# Minibinder mutations at the interface with Enterococcus FlbD

The target was the flagellar protein FlbD from Enterococcus.

Target sequence: MIKLTGITGKIFYLNPDLIYRMEEVPDTTITLVDGKSLVVKEEAFTVVQRIIHYRRQTYHQPVEELINKDCVE

Starting binder sequence: SRMEIARALKNYLREAFRNNPPKSEVELNQFIGESVDVAELVSSERAFVNIVARGAKMVYPGLSESERRRAARRIWQIIKALQ

Modelled complex:
């Protein structure tokens, strides 16, 4: 789960696996796989960093490890 | 594949910024991986460039904003060409 802040300042938690796409125009809008859209106060950069951090905690082979293996070769 | 994309990005960045080396190899690899992840999450080149150019500042502190945005656009092109 990642922590987000709605436009009213209300805090909620979102499973990043439900995210289909996101955009910043200028507000950060998150479109879910069910087609619903959420507007959050966080910048798109911040949301992406939280998603990436969540993925590292959930998955065992992040892209960084694959790049490191390639570089050793 | 993700591996092919990552290799292409690393080759581009090392050549493009030979005179402006990254802060570290670890941070460069993290930046490359994050750039691939961002391309999967955002719907437009504009959103991609805004996010990735900001991330590039941590890896290449000596680059100007215009240089970082230009690199981000090229990274987007490379990723999209190999998907």
């Amino acid at each position: 789960m990642i922590k987000l802040t709605g436009i009213t300042g209300k805090i909620f938690y979102l499973n990043p696996d439900l995210i289909y796409r996101m955009e910043e125009v200028p507000d950060t809008t998150i479109t879910l796989v069910d087609g619903k859209s959420l507007v959050v106060k966080e910048e798109a950069f911040t949301v992406v960093q939280r998603i990436i951090h969540y993925r590292r905690q959930t998955y065992h082979q992040p892209v960084e490890e694959l790049i490191n293996k390639d570089c050793v070769e | 594949s993700r591996m092919e994309i990552a290799r292409a990005l690393k080759n581009y960045l090392r050549e493009a910024f030979r005179n402006n080396p990254p802060k570290s190899e670890v941070e460069l690899n993290q930046f490359i991986g994050e750039s691939v992840d961002v391309a999967e999450l955002v719907s437009s080149e504009r959103a991609f460039v805004n996010i990735v150019a900001r991330g590039a500042k941590m890896v290449y502190p000596g680059l100007s904003e215009s240089e970082r945005r230009r690199a981000a656009r090229r990274i987007w092109q490379i990723i999209k060409a190999l998907q």

Every structure and binding outcome described here was computed, and none was measured experimentally.

## The patch around target F45 and its surroundings

Design 1 introduced K10→W + E25→Q + I51→L into the starting binder, the initial baseline, and predicted binding was reduced. Binder I51, in helix 3, had rested against target A44, F45 and V48, whereas K10 only grazed target C71 and E25 had no lasting contact. The variant could not be placed reliably. Leucine's different branching may have fitted the patch less well, but no mutation was tested alone.

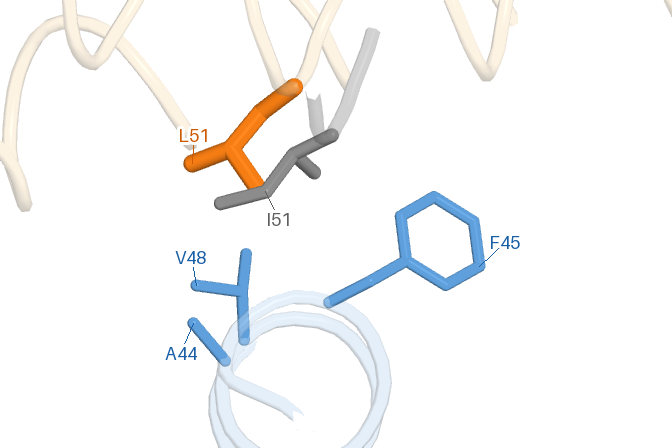
Binder I51→L beside target A44, F45 and V48, with the old side chain in gray, the new one in orange and target residues in blue. The close-ups each come from a single predicted structure, whose polar contacts are dashed; the text follows the consensus of the predictions, so the two can differ.

With K10→M + L41→Y + S43→K, design 2, the modelled interface deteriorated sharply. Binder L41, in helix 2, had contacted target I51 and formed a backbone hydrogen bond with target M22; loop residue S43 brushed target R21, M22 and E23. No dependable binding geometry emerged. Tyrosine may have crowded the backbone pairing, or lysine may have been repelled by R21.

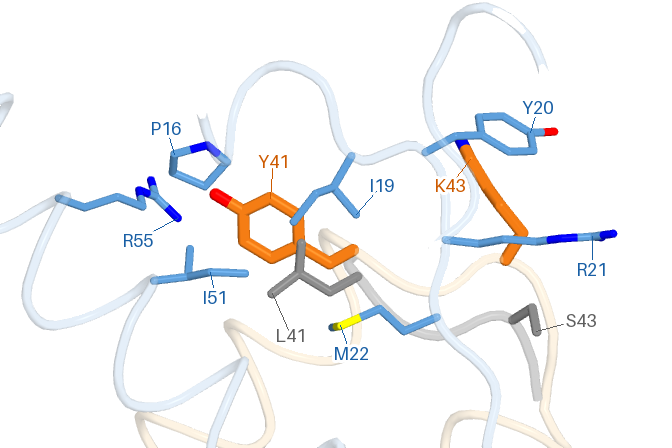
Binder L41→Y + S43→K near target Y20, R21, M22 and I51.

Design 3, K10→Y + E34→L + R54→H, greatly reduced predicted binding and left the binder's placement uncertain. In the baseline, binder E34 lay against target I52 and formed a salt bridge with target R56, while binder R54 paired with target E43 and leaned on F45. Leucine is uncharged and histidine mostly neutral, so losing these charge pairs was one possible cause.

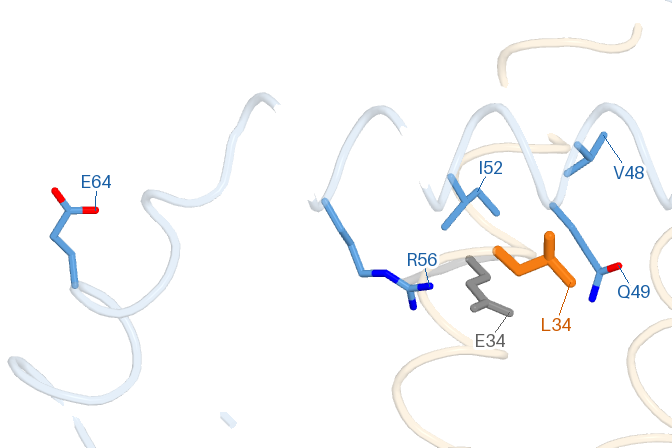
Binder E34→L near target V48, I52, R56 and E64.

S44→H + I51→M + R54→K, design 4, also lowered predicted binding steeply. Binder S44 had made no persistent contact, but I51 and R54 both covered target F45. Methionine kept the hydrophobicity and lysine the charge, yet the complex was unresolved, hinting that side-chain shape also mattered here.

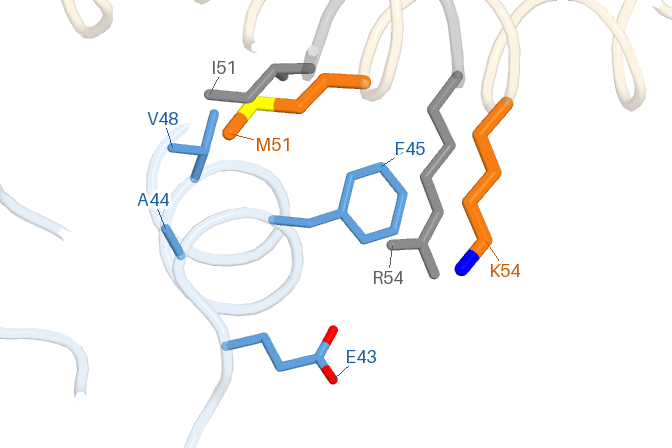
Binder I51→M + R54→K beside target E43, A44, F45 and V48.

Design 5 carried R2→Y + A47→K + G55→A, and the modelled interface deteriorated severely. Binder R2, in helix 1, had lain against target V63; in helix 3, A47 had no regular partner and G55 skimmed target F45. Without a trustworthy model of the variant, these contacts did not explain the loss.

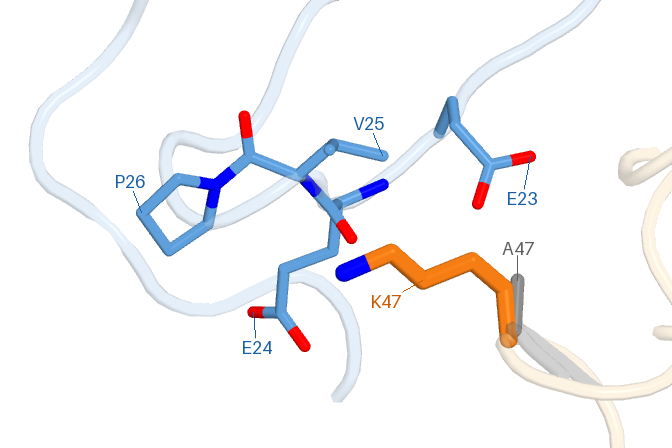
Binder A47→K, overlaid on the baseline pose, near target E23, E24, V25 and P26.

For design 6, Q30→N + I51→F + R54→L, predicted binding was strongly reduced and no clear pose was found. Binder Q30, which had touched target E64, was shortened. Phenylalanine may have been too bulky for the site isoleucine filled, and leucine could not replace arginine's salt bridge to target E43. The starting binder remained the baseline.

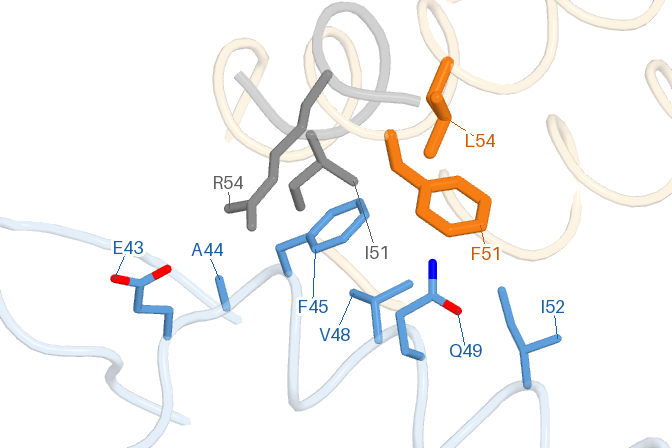
Binder I51→F + R54→L facing target E43, A44, F45 and V48.

## Binder helix 2 and target I52, R55 and R56

Design 7 combined E34→Y + D37→E + S43→D, and the modelled interface improved. Binder Y34 kept the contact with target I52, giving up the salt bridge to R56 but also removing a negative charge near target E64. Where binder D37 had touched I52 and paired with R55, the longer E37 reached both R55 and R56 and lay against V63, although it too was close to E64.

Binder D43 turned a glancing contact into packing and a salt bridge with target R21, plus a backbone hydrogen bond with M22. Elsewhere, binder V36 met target V63, and binder R2 approached the like-charged R55. Better charge pairing plausibly contributed to the gain, and all three mutations entered the baseline.

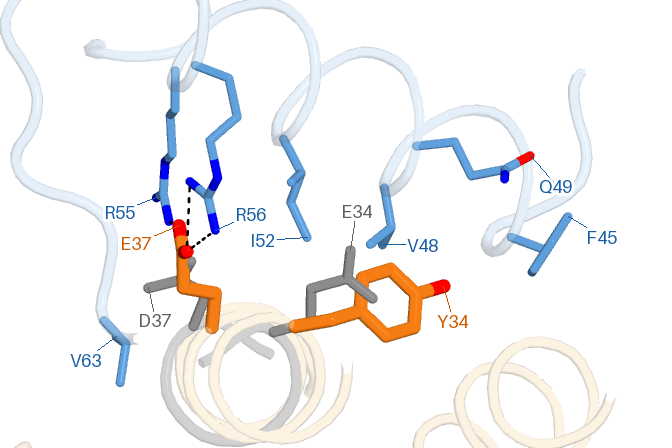
Binder D37→E + E34→Y near target I52, R55, R56 and V63.

G33→I + V36→R + E37→F, design 8, reduced predicted binding. The binder shifted: I33 met target I67, F37 settled on target V48, I51 and I52, and Y34 and L41 gained hydrophobic contacts. However, the salt bridges to target R55 and R56 disappeared, binder positions 2, 36 and 37 left V63, and binder A6 left I67. The new packing apparently did not compensate.

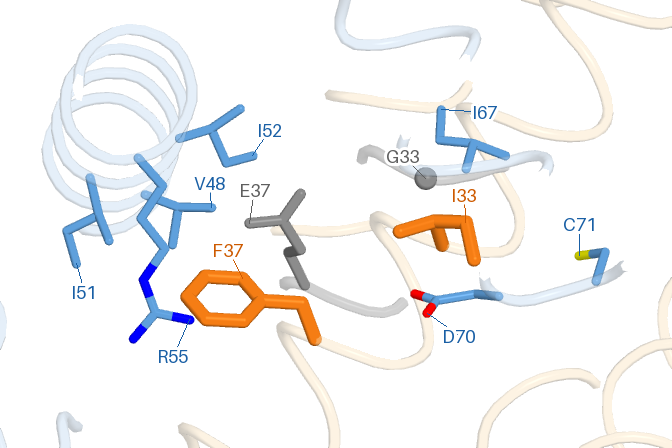
Binder E37→F + G33→I near target V48, I51, I52 and I67.

Design 9 made the single reversion E37→D, and the modelled interface deteriorated markedly. Aspartate touched target I52 but no longer paired with R55 or R56, nor reached V63. Because the charge was the same, glutamate's extra methylene probably supplied reach that this baseline needed. E37 was kept.

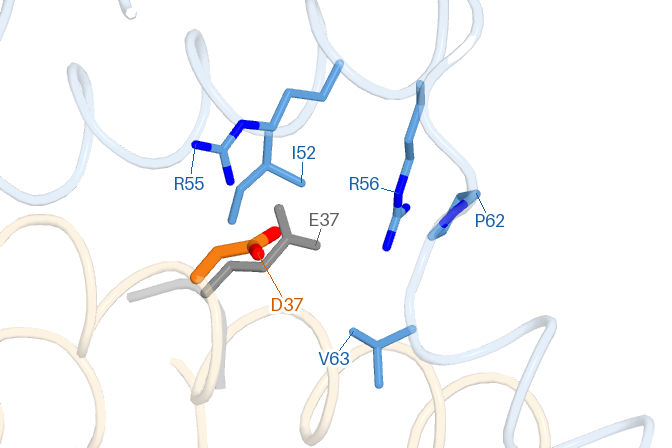
Binder E37→D beside target I52, R55, R56 and V63.

## The target's C-terminal region and the central helices

M3→R, design 10, left predicted binding essentially unchanged. In helix 1, binder M3 had only brushed target L66, and arginine lay more fully against it. This peripheral contact seemed to add little, and the mutation was not retained.

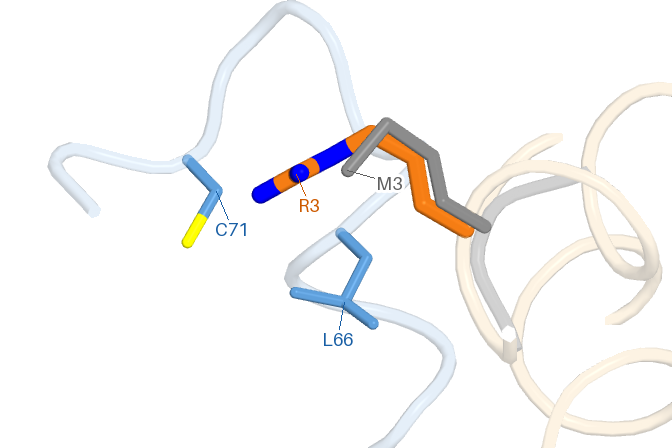
Binder M3→R near target L66 and C71.

In design 11, M3→I + G33→N + I51→F, predicted binding fell heavily. Binder M3 and G33 had been marginal contacts, the latter near target V63 and E64, whereas I51 sat on the A44, F45 and V48 patch. As in design 6, a variant containing F51 could not be positioned with confidence, which suggested crowding without isolating it.

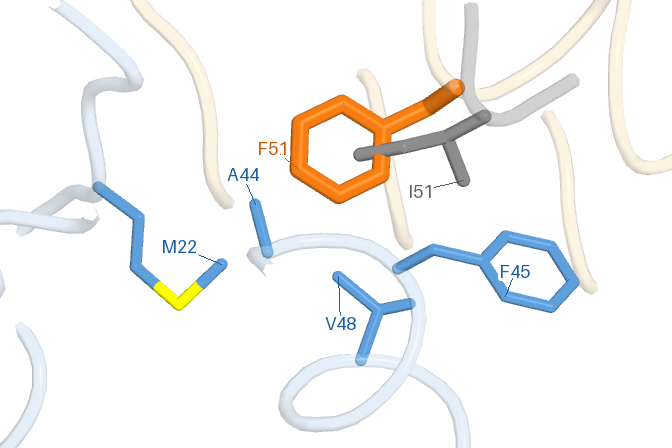
Binder I51→F beside target M22, A44, F45 and V48.

Design 12 contained only R7→K, and the modelled interface was about the same. Neither side chain at this helix 1 position engaged the target consistently, as might be expected for a neutral exchange. The baseline kept R7.

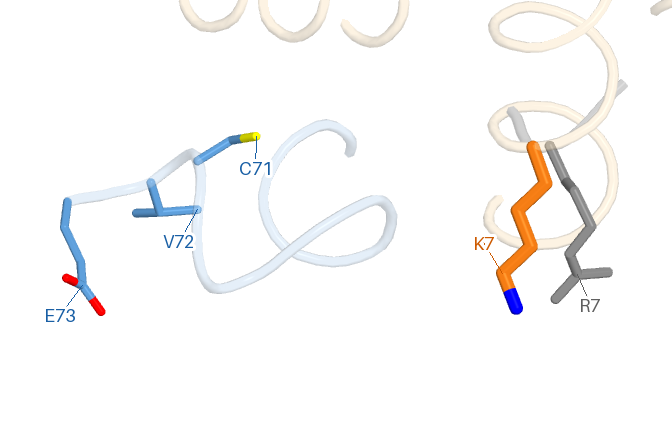
Binder R7→K with target C71, V72 and E73.

N29→H + Q30→R + V38→D, design 13, caused a large drop in predicted binding. Binder N29 and Q30 had rested on target I67 and E64, respectively, and V38 at the edge of target V48 and I52. The new arrangement was undetermined. Aspartate beside hydrophobic residues may have been costly, though the other mutations could also have contributed.

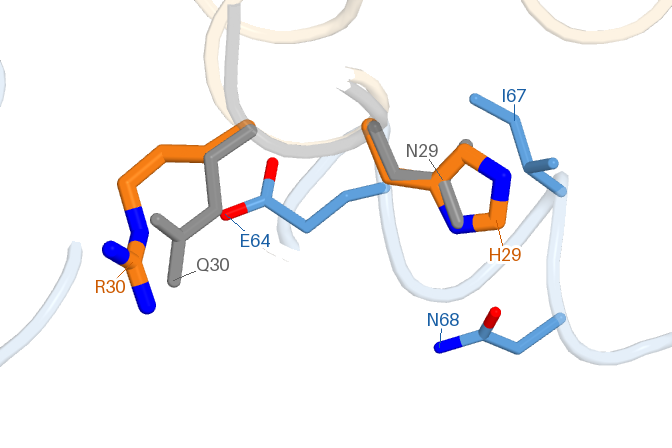
Binder N29→H + Q30→R, overlaid on the baseline pose, near target E64, I67 and N68.

With design 14, D43→T + I51→L + R54→Y, the modelled interface deteriorated. Binder T43 still touched target R21 but lost the salt bridge and the backbone bond to M22. Binder L51 held F45 and V48 without A44, and Y54 stayed on F45 without pairing with target E43. Binder L41 also lost target V48. Packing largely survived, suggesting that the polar interactions had been valuable.

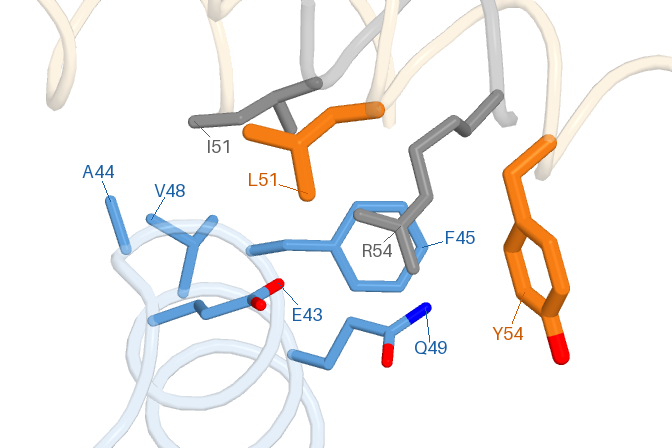
Binder I51→L + R54→Y facing target E43, A44, F45 and V48.

Design 15, Q30→H + Y34→W + E37→Y, reduced predicted binding drastically and yielded no credible pose. It altered the binder's contacts with target E64 and I52 and removed the carboxylate that paired with target R55 and R56. That removal alone might have sufficed, given design 9. Design 7 remained the baseline.

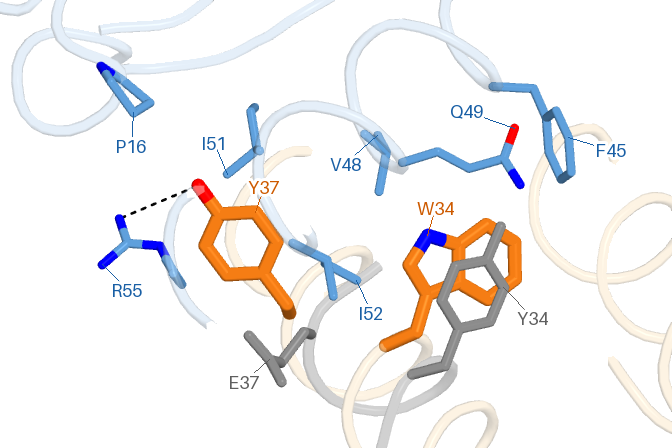
Binder E37→Y + Y34→W near target V48, I52 and R55.

## The target strand around M22 and the binder's periphery

The single mutation A47→L, design 16, improved the modelled interface. Alanine at this helix 3 position had no stable contact, but leucine reached target E23 and E24 in the strand and A44 in the adjacent helix. It appeared to fill unused space, outweighing a lost contact between binder L41 and target V48. L47 joined the baseline.

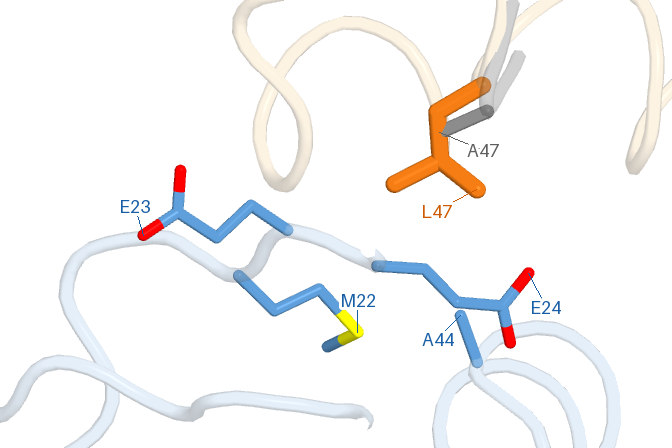
Binder A47→L beside target M22, E23, E24 and A44.

When L47→P was introduced in design 17, predicted binding was greatly reduced. Proline made none of leucine's contacts, and binder Y34 lost a hydrogen bond to target Q49, although binder L41 regained V48. Lacking a backbone amide hydrogen, proline may also have disturbed helix 3. L47 was retained.

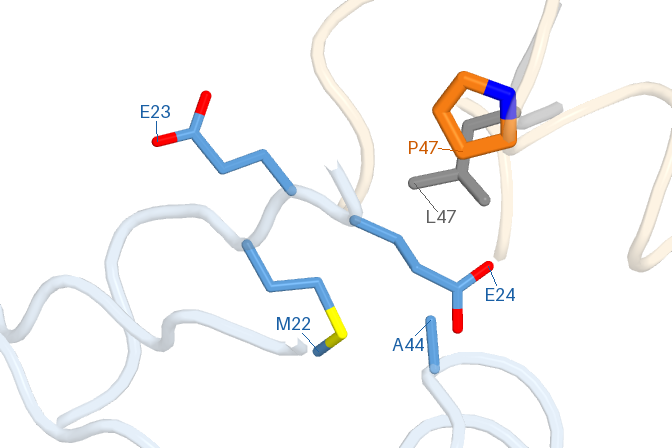
Binder L47→P beside target M22, E23, E24 and A44.

Design 18 added E4→S + R14→K + S35→L, and predicted binding was improved. None of these binder positions, in helices 1 and 2, contacted the target steadily before or after. Binder L47 gained target M22, while binder Y34 lost its bond to Q49 and binder I51 lost V48. The contacts did not explain the gain, which may have been indirect. All three mutations were carried forward.

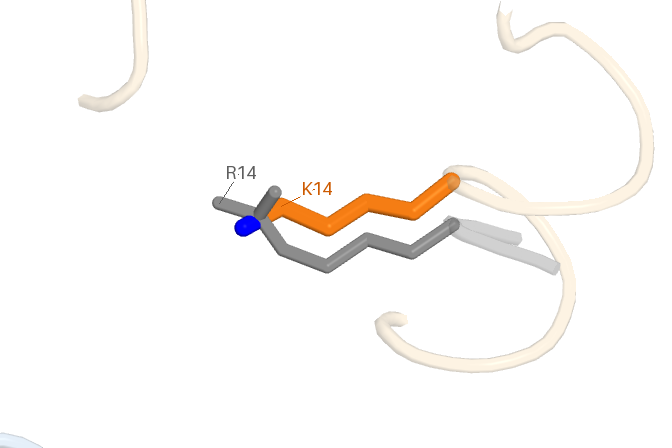
Binder R14→K, with no target residue close enough to be drawn.

## The interface as a whole

Design 18 was the best overall, with a confidently modelled interface and far better predicted binding than the start. It carried E4→S + R14→K + E34→Y + S35→L + D37→E + S43→D + A47→L.

Final binder sequence: SRMSIARALKNYLKEAFRNNPPKSEVELNQFIGYLVEVAELVDSERLFVNIVARGAKMVYPGLSESERRRAARRIWQIIKALQ

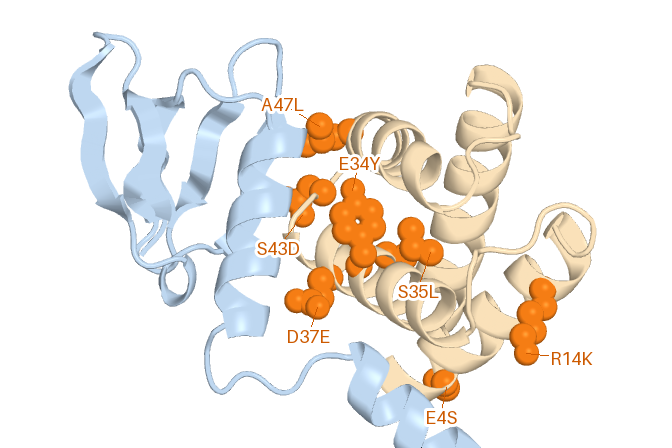
The final complex, with the target in pale blue, the binder in pale orange and side chains differing from the start as orange spheres.

The predictions favored hydrophobic packing flanked by complementary charges. Single mutations gave the clearest support to glutamate at binder position 37, long enough to pair with target R55 and R56, and to leucine at 47, filling the space between target M22, E23, E24 and A44.

Evidence for the other positions came from combined mutations. The favored binder had Y34 on target I52, an acidic residue at 43 facing target R21, and L41 against target V48 and I51 with its backbone bonded to M22. Binder I51 covered target A44 and F45, and R54 both lay on F45 and paired with target E43. Binder R2, A6, N29, Q30, I32 and V36 supplied further contacts along target V63 to N68.

The predictions disfavored shortening E37 and placing proline at 47. Designs with an aromatic residue at 37, or any tested replacement of binder L41, I51 or R54, also fared worse, though always with other mutations present. Exchanges at binder positions 3 and 7 made little predicted difference when tested alone.